# Fitting a minibinder to a response regulatory domain

How can one small protein cover a patch of nonpolar side chains while also accommodating the aspartates, arginines and asparagines around it? Burying a greasy surface is generally favorable, but taking water away from a charged or polar group has a cost. This is the problem posed by a site on a response regulatory domain-containing protein from Actinomycetes.

Target sequence: MIVDDNEGFLAVARDRLTRDGMDVVGTASSQEEALQLAEELHPDVVLVDISLGTESGFEVTRRLVHHFPDLRARVVLISTRDQDDFADLIAASPAAGFLPKNLLSARAVRDLVAPGNGC

Starting sequence of the 91-residue minibinder: SMLPEFLNRVYNELKKKHPKNKKYLDEFKKVSEEILKIAKEYGIPEEDQPYSALLFLSSQFYELGDKSEDMKDFLASMIDIGLKVFDELDN

This is the structural model for those sequences.
Amino acid sequence: MIVDDNEGFLAVARDRLTRDGMDVVGTASSQEEALQLAEELHPDVVLVDISLGTESGFEVTRRLVHHFPDLRARVVLISTRDQDDFADLIAASPAAGFLPKNLLSARAVRDLVAPGNGC
Amino acid sequence: SMLPEFLNRVYNELKKKHPKNKKYLDEFKKVSEEILKIAKEYGIPEEDQPYSALLFLSSQFYELGDKSEDMKDFLASMIDIGLKVFDELDN
């Protein structure tokens, strides 16, 4: 599952991950939608944009793991900014790690999370 | 390397479809030059470079904060053309 409010990014990311053999089961553009789809779809991995409009991807991640404990270390934070800008917040997050948006691939995601199916 | 050809073909198709959007066409060219530097510097595998370019372009255009219908149309065309051109070069 991918959580991002950038429709252009979602289109490219879905095509890339699908071509790499990762099934993208859903996309969400808000915290509320992400929680609803996680309940409905039971994703193995969730990609969360740190800057989600007026919402924080750190808060979305915290809430996803709180409501769905099996997602602990199966959330990957994504951003256009460097990891160094968010180092303390990433370290405090229950996410598996961080990935720059322009380096997104199924291999990069799999290297950060425990073995499983794609989003 | 297929990246310069990919970016040039996407630009030419965008120019055909949006000939009056000079500001957006110029921004595409500017970002494309940065992508060529980044791909060299980061050592991105050749087969990944067109996707990395589209991911970077989509993010850079989003960061402009331009929510006009003209920007939305241009961005949608850029993504659609980009994916089609990549499929053509991959075959």
């Amino acid at each position: 599952m991918i959580v991002d409010d950038n429709e252009g990014f979602l289109a490219v990311a879905r095509d890339r991950l699908t071509r790499d053999g990762m099934d993208v089961v859903g996309t969400a553009s808000s915290q509320e939608e992400a929680l609803q789809l996680a309940e409905e779809l039971h994703p193995d991995v969730v990609l969360v944009d740190i800057s989600l409009g007026t919402e924080s991807g750190f808060e979305v991640t915290r809430r996803l793991v709180h409501h769905f404990p099996d997602l602990r270390a199966r959330v990957v934070l994504i951003s256009t900014r460097d990891q160094d800008d968010f180092a303390d917040l990433i370290a405090a997050s229950p996410a598996a790690g961080f990935l720059p948006k322009n380096l997104l691939s199924a291999r990069a995601v799999r290297d950060l999370v425990a073995p499983g199916n794609g989003c | 390397s297929m990246l310069p050809e990919f970016l040039n073909r996407v630009y030419n198709e965008l120019k055909k479809k949006h000939p009056k959007n000079k500001k957006y066409l110029d921004e595409f060219k500017k970002v494309s030059e940065e992508i060529l530097k980044i791909a060299k510097e980061y050592g991105i595998p050749e087969e990944d470079q067109p996707y990395s370019a589209l991911l970077f372009l989509s993010s850079q255009f989003y960061e402009l904060g331009d929510k006009s219908e003209d920007m939305k149309d241009f961005l949608a065309s850029m993504i659609d053309i980009g994916l089609k051109v990549f499929d053509e070069l991959d075959n």

All structures and binding effects described here come from computational prediction, and none from measurement at the bench.

The starting binder meets the target mainly through helices 3 and 4. Its Leu54, Leu55 and Ile79 cover a patch formed by target Gly8, Phe9, Val12 and Ala13. To one side, binder Tyr62 meets target Asp5 and Asn6. To the other, binder Tyr51 and several acidic residues face target Asp15, Arg16 and Arg19. Every mutation below is in the binder, and each mutant is compared with the parent sequence, meaning the best design up to that point.

## 1. p.Phe56Gly

What happens when p.Phe56Gly removes an entire aromatic side chain from helix 3?

Result: Predicted binding is improved, and Gly56 enters the parent sequence. Phenylalanine rests against target Asn102, whereas glycine hardly reaches it. A bulky nonpolar ring may be a poor neighbor for this polar loop residue.

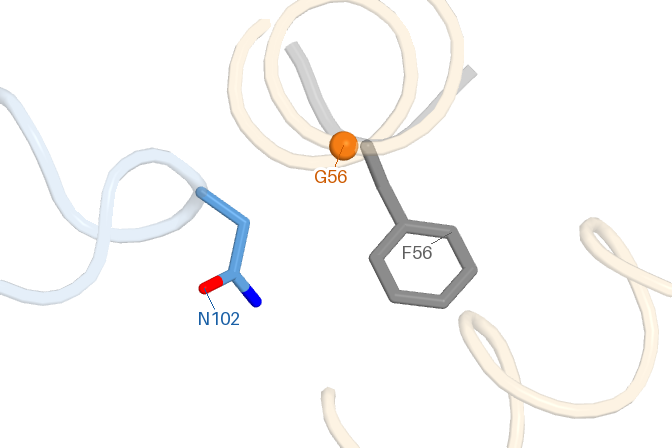
Close-up of p.Phe56Gly, with the old side chain in gray, the new residue in orange and target Asn102 in blue. Dashes in these pictures mark polar contacts in a single prediction; the description keeps to bonds found in a majority of the models.

## 2. p.Glu63His

How does helix 3 respond when p.Glu63His trades a carboxylate for an imidazole ring?

Result: The modelled interface deteriorates, so Glu63 stays. Glutamate only grazes target Thr80, while histidine lies against it and forms a hydrogen bond. The added contacts do not account for the decline.

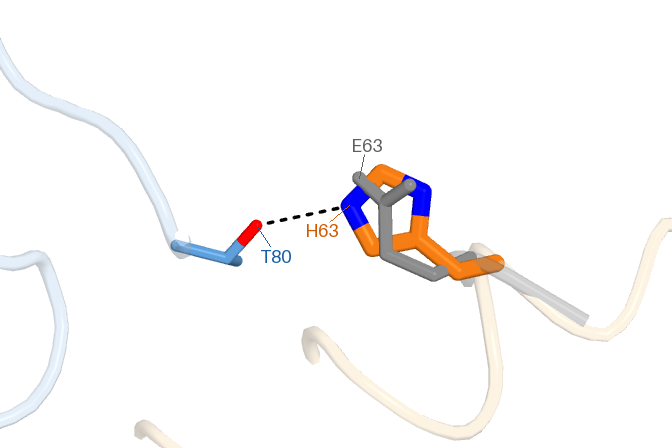
The p.Glu63His mutation beside target Thr80.

## 3. p.Glu63Ala

What if the same side chain is cut back to a methyl group with p.Glu63Ala?

Result: Predicted binding is reduced, and the mutant is set aside. Alanine loses even the faint contact with target Thr80. Since both replacements fall short, glutamate's negative charge may matter more than how closely this position approaches the threonine.

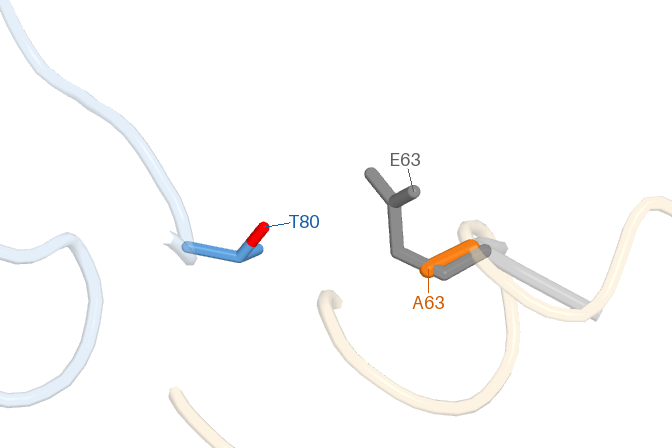
The p.Glu63Ala mutation, shown with target Thr80.

## 4. p.Ile79Val

Does removing a single carbon from helix 4, through p.Ile79Val, make a difference?

Result: The mutation is expected to enhance affinity and is carried forward. Both residues sit against target Gly8 and Val12, so the partners are the same. Valine keeps the branched, nonpolar character and perhaps fits more easily against the target helix.

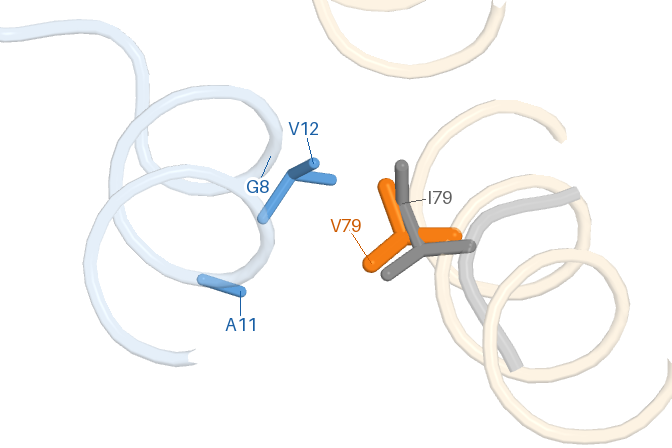
The p.Ile79Val mutation with target Gly8, Ala11 and Val12.

## 5. p.Asp90Leu

What follows when p.Asp90Leu makes the end of helix 4 less polar?

Result: Predicted binding is essentially unchanged, and the parent sequence keeps Asp90. In this background, neither aspartate nor leucine does more than brush target Arg19, so little appears to be lost or gained.

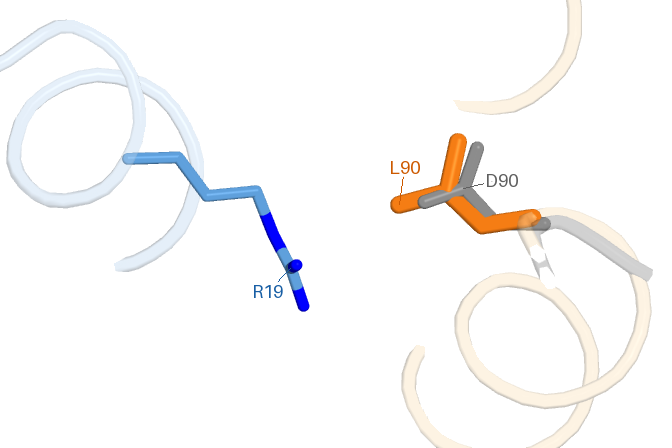
The p.Asp90Leu mutation near target Arg19.

## 6. p.Leu54Phe

How does an aromatic ring compare with a branched chain when p.Leu54Phe is made in helix 3?

Result: The modelled interface deteriorates sharply, and Leu54 is retained. Either residue contacts target Val12. The mutant even adds a hydrogen bond from binder Tyr62 to the backbone of target Asp5, and a salt bridge from binder Asp90 to target Arg19. These contacts leave the loss unexplained, though the rigid ring may fit poorly in a space suited to leucine.

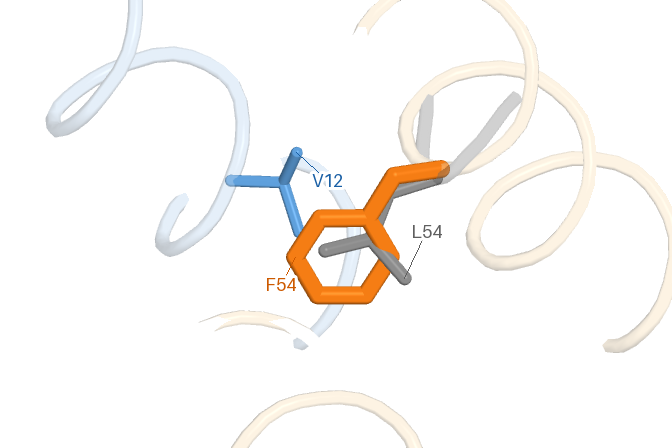
The p.Leu54Phe mutation next to target Val12.

## 7. p.Leu55Pro

What does p.Leu55Pro do in the middle of helix 3?

Result: Predicted binding is greatly reduced, so Leu55 stays. Leucine nestles among target Phe9, Val12, Ala13 and Asn102, while the proline mutant cannot be placed reliably on the target. Proline lacks the backbone hydrogen that a helix needs, so it probably distorts helix 3 as well as removing leucine's packing.

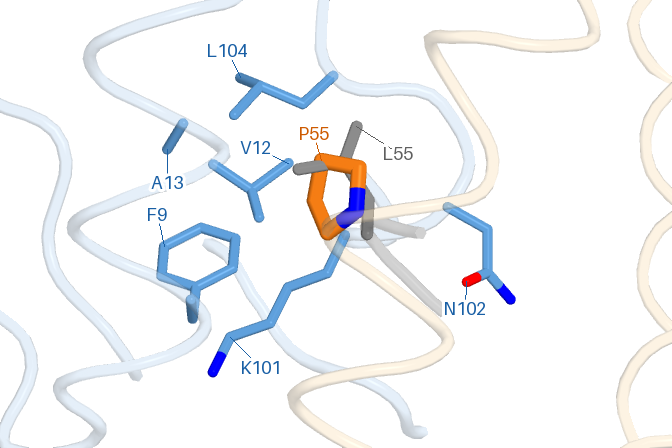
The p.Leu55Pro mutation with target Phe9, Val12, Ala13, Lys101, Asn102 and Leu104.

## 8. p.Phe86Ile

What is the effect of p.Phe86Ile, which swaps a ring for a branched chain on helix 4?

Result: The modelled interface improves, and Ile86 joins the parent sequence. Phenylalanine leans on target Arg19, which isoleucine scarcely touches. Elsewhere, binder Asp90 gains a salt bridge with that arginine, and binder Tyr62 gains a hydrogen bond to the backbone of target Asp5. The smaller residue may let its neighbors settle, but the same bonds appear with p.Leu54Phe, so they cannot guarantee a gain.

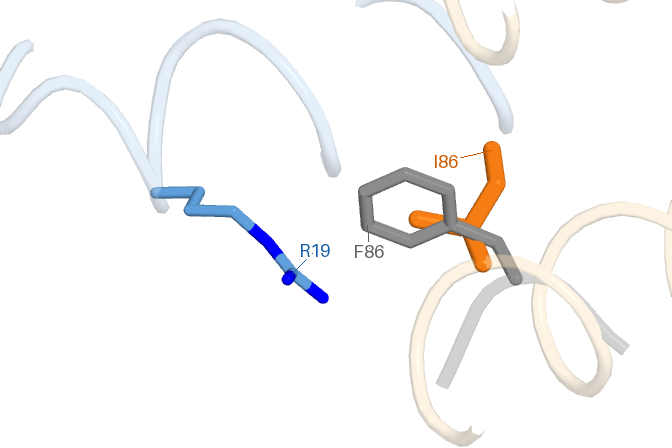
The p.Phe86Ile mutation beside target Arg19.

## 9. p.Ile86Asp

What if p.Ile86Asp places a negative charge at this position?

Result: The mutation is expected to reduce affinity severely and is dropped. Like isoleucine, aspartate makes only glancing contact with target Arg19, and new packing of binder Leu75 against target Gly8 does not compensate. Losing nonpolar bulk for a charge with no partner on the target is a plausible cause.

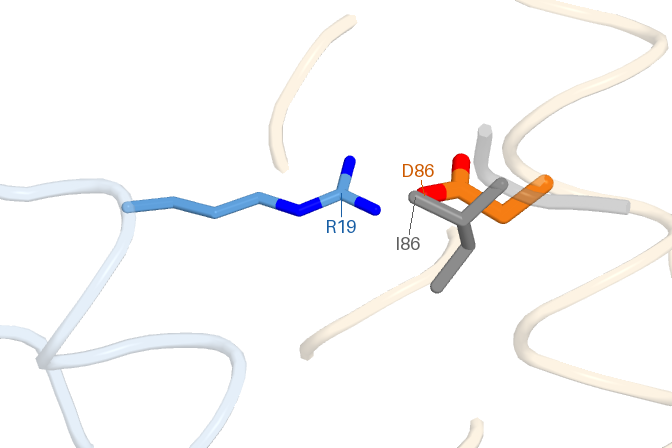
The p.Ile86Asp mutation, shown with target Arg19.

## 10. p.Ser59Tyr

How does the binder fare when p.Ser59Tyr enlarges a small polar residue on helix 3?

Result: Predicted binding is strongly reduced, and Ser59 remains. Serine lightly touches target Asn6, Phe9, Thr80 and Lys101, whereas tyrosine presses on Thr80 and hydrogen-bonds to it. Meanwhile, binder Glu63 loses the packing it now has against Thr80, and binder Tyr62 loses its bond to the backbone of target Asp5. The ring seems to make its contacts at its neighbors' expense.

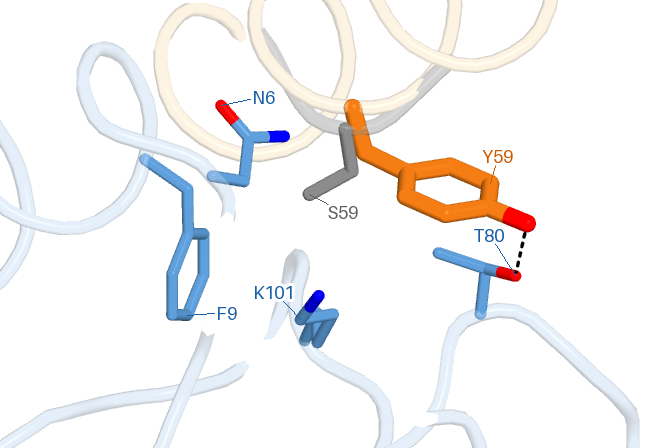
The p.Ser59Tyr mutation with target Asn6, Phe9, Thr80 and Lys101.

## 11. p.Asp87Glu

Does it matter if p.Asp87Glu lengthens an acidic side chain on helix 4?

Result: Expected affinity stays about the same, and Asp87 is kept. Aspartate forms a salt bridge with target Arg19, while glutamate has no lasting contact with the target. The bridge may be worth little, as is common for ion pairs exposed to water.

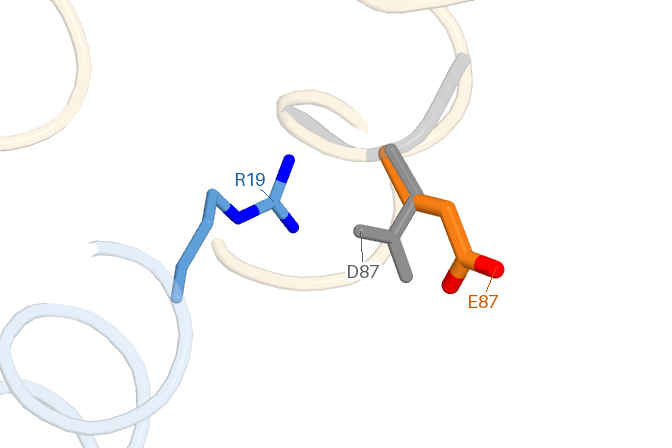
The p.Asp87Glu mutation and target Arg19.

## 12. p.Ile86Glu

What does the longer acid do at position 86 of helix 4, in p.Ile86Glu?

Result: The modelled interface deteriorates, leaving Ile86 in place. Glutamate forms a salt bridge with target Arg19, which isoleucine only skims, and binder Glu63 gains a hydrogen bond to target Thr80. The bridge may explain why the loss is milder than with aspartate, but nonpolar character appears more valuable here.

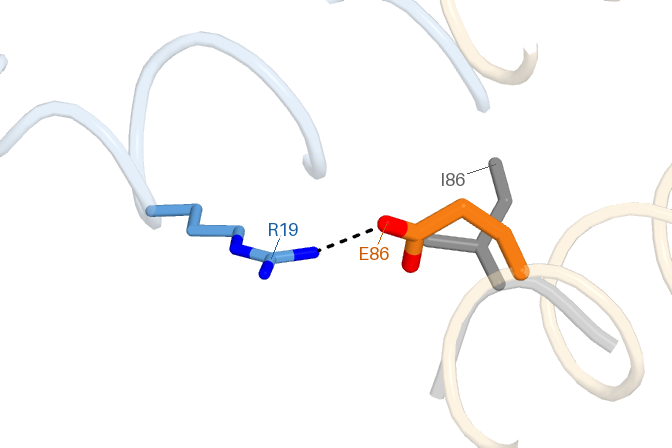
The p.Ile86Glu mutation next to target Arg19.

## 13. p.Tyr42Phe

What comes of removing a hydroxyl group from helix 2 with p.Tyr42Phe?

Result: Predicted binding is about unchanged, so the parent sequence stands. Neither ring holds a steady contact with the target. Binder Ser59 picks up packing against target Lys101, with no evident benefit.

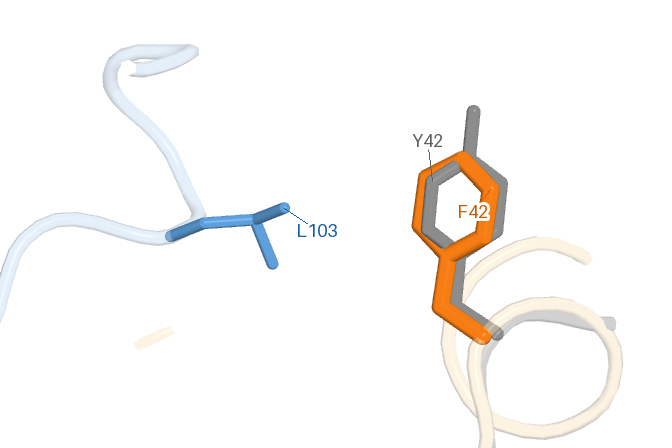
The p.Tyr42Phe mutation, shown with target Leu103.

## 14. p.Leu55Ser

How does a small polar residue behave at position 55 of helix 3, in p.Leu55Ser?

Result: The mutation is expected to reduce affinity greatly and is not kept. Leucine here touches target Phe9, Val12, Ala13, Asn102 and Leu104, of which serine retains only Phe9. Added packing of binder Asp48 on target Arg16 does not offset this. Together with the proline mutant, this suggests that leucine's nonpolar bulk anchors the interface.

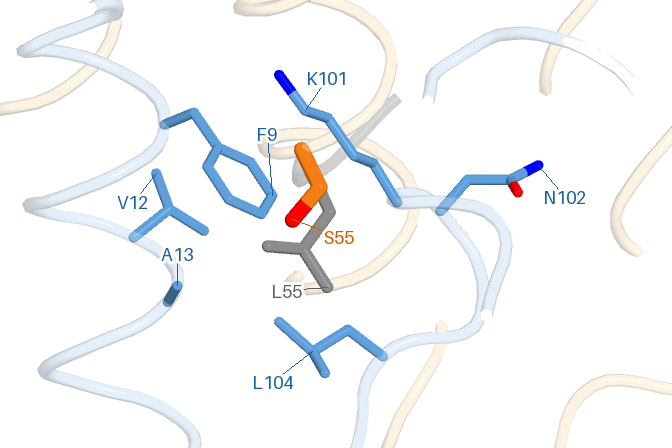
The p.Leu55Ser mutation with target Phe9, Val12, Ala13, Lys101, Asn102 and Leu104.

## 15. p.Tyr62Val

What changes when p.Tyr62Val puts a short branched residue farther along helix 3?

Result: Predicted binding is reduced, and Tyr62 stays. Tyrosine lies against target Asp5 and Asn6 and hydrogen-bonds to both the side chain and backbone of Asp5. Valine keeps only the Asn6 contact, and binder Tyr51 also loses its packing against target Asp15. This polar loop likely rewards tyrosine's reach and hydroxyl group.

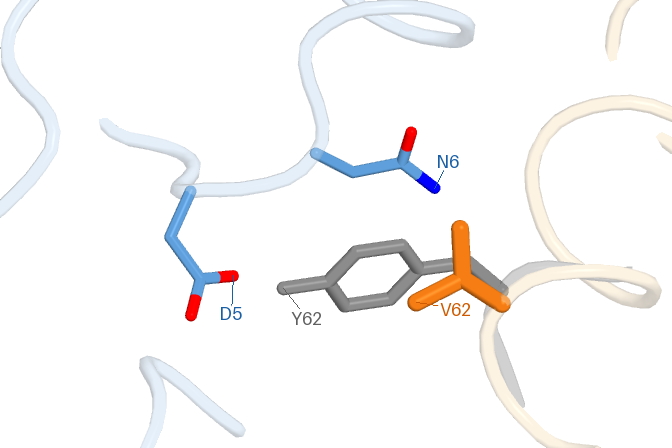
The p.Tyr62Val mutation beside target Asp5 and Asn6.

## 16. p.Ile86Trp

What happens when p.Ile86Trp brings the largest aromatic side chain to helix 4?

Result: The modelled interface deteriorates markedly, so Ile86 is retained. Despite its size, tryptophan loses even isoleucine's slight contact with target Arg19. With two aromatics and two acids all ranking below isoleucine, the position seems to prefer a nonpolar residue of moderate size.

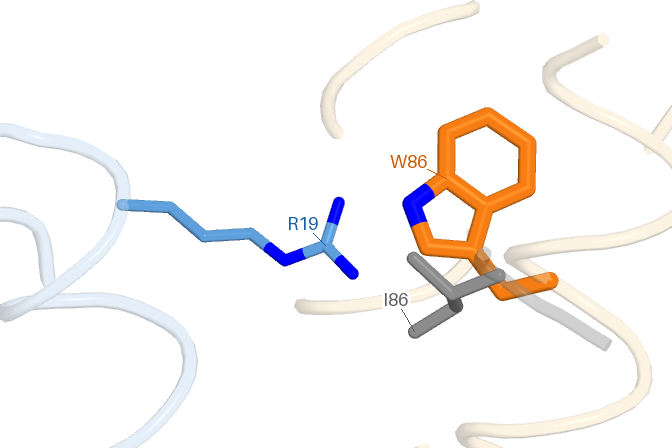
The p.Ile86Trp mutation and target Arg19.

## 17. p.Asp90Leu

How does p.Asp90Leu fare now that the parent sequence carries Ile86, one helical turn away?

Result: Predicted binding is improved, and Leu90 is adopted. Aspartate's salt bridge with target Arg19 gives way to leucine packing, plausibly against the arginine's hydrocarbon stem. The same mutation is neutral in mutant 5, whose parent differs only in having Phe86, so its predicted value depends on that neighbor.

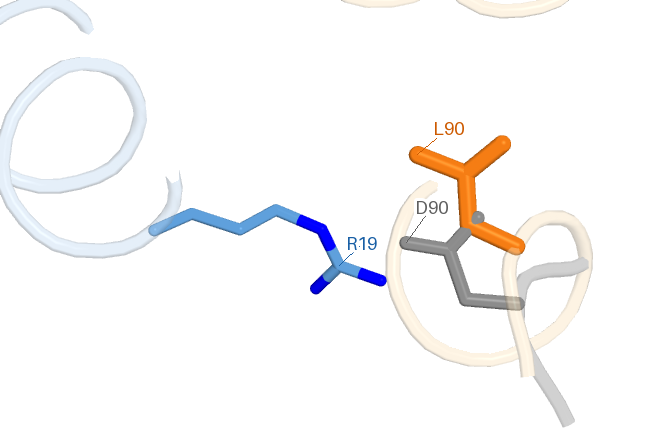
The p.Asp90Leu mutation beside target Arg19.

## 18. p.Asp87Ala

What if p.Asp87Ala removes another negative charge from helix 4?

Result: The modelled interface is about as favorable as before, and Asp87 stays. Alanine gives up the salt bridge with target Arg19 and makes no persistent contact in its place. As with glutamate at this position, the bridge appears dispensable.

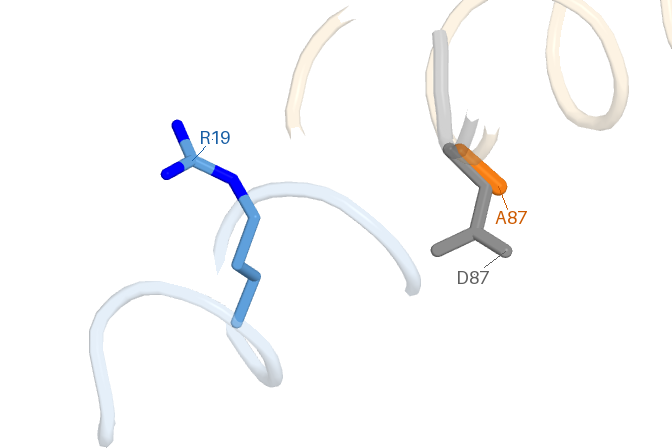
The p.Asp87Ala mutation, shown with target Arg19.

## What this target wants from a binder

The best design of the series combines p.Phe56Gly, p.Ile79Val, p.Phe86Ile and p.Asp90Leu. Its predicted binding is greatly improved over the start, and its interface is modelled with confidence.

Final sequence: SMLPEFLNRVYNELKKKHPKNKKYLDEFKKVSEEILKIAKEYGIPEEDQPYSALLGLSSQFYELGDKSEDMKDFLASMVDIGLKVIDELLN

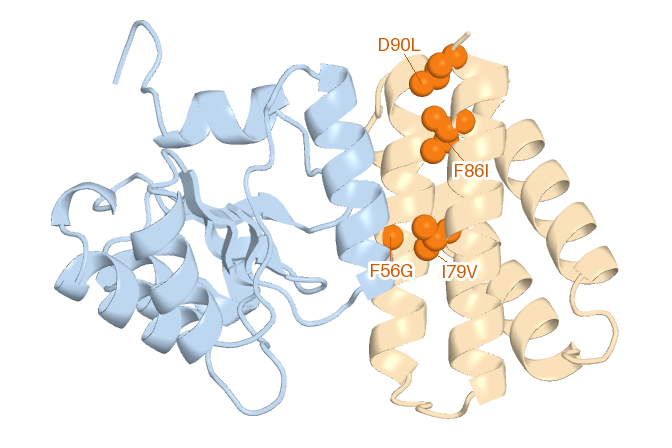
The whole final complex, with the target in pale blue, the binder in pale orange and the side chains that differ from the start as orange spheres.

The predictions favor an aliphatic center on the binder: Leu55 among target Phe9, Val12, Ala13, Asn102 and Leu104, with Leu54 on Val12 and the compact Val79 over Gly8 and Val12. At the polar edge, they favor binder Tyr62 for its hydrogen bonds to target Asp5, and binder Glu63 beside target Thr80. Binder Asp48, Tyr51, Ser52, Ser58 and Leu83 also contact the target, though no mutant tests their importance.

Near the target's loops, the models prefer small residues, Gly56 and Ser59, to aromatic ones. Around target Arg19, they prefer the medium-sized nonpolar pair Ile86 and Leu90 to acids, while binder position 87 tolerates change. They argue against proline or serine at 55, aromatic rings at 54, 56, 59 and 86, and the assumption that an extra hydrogen bond or salt bridge makes a better design.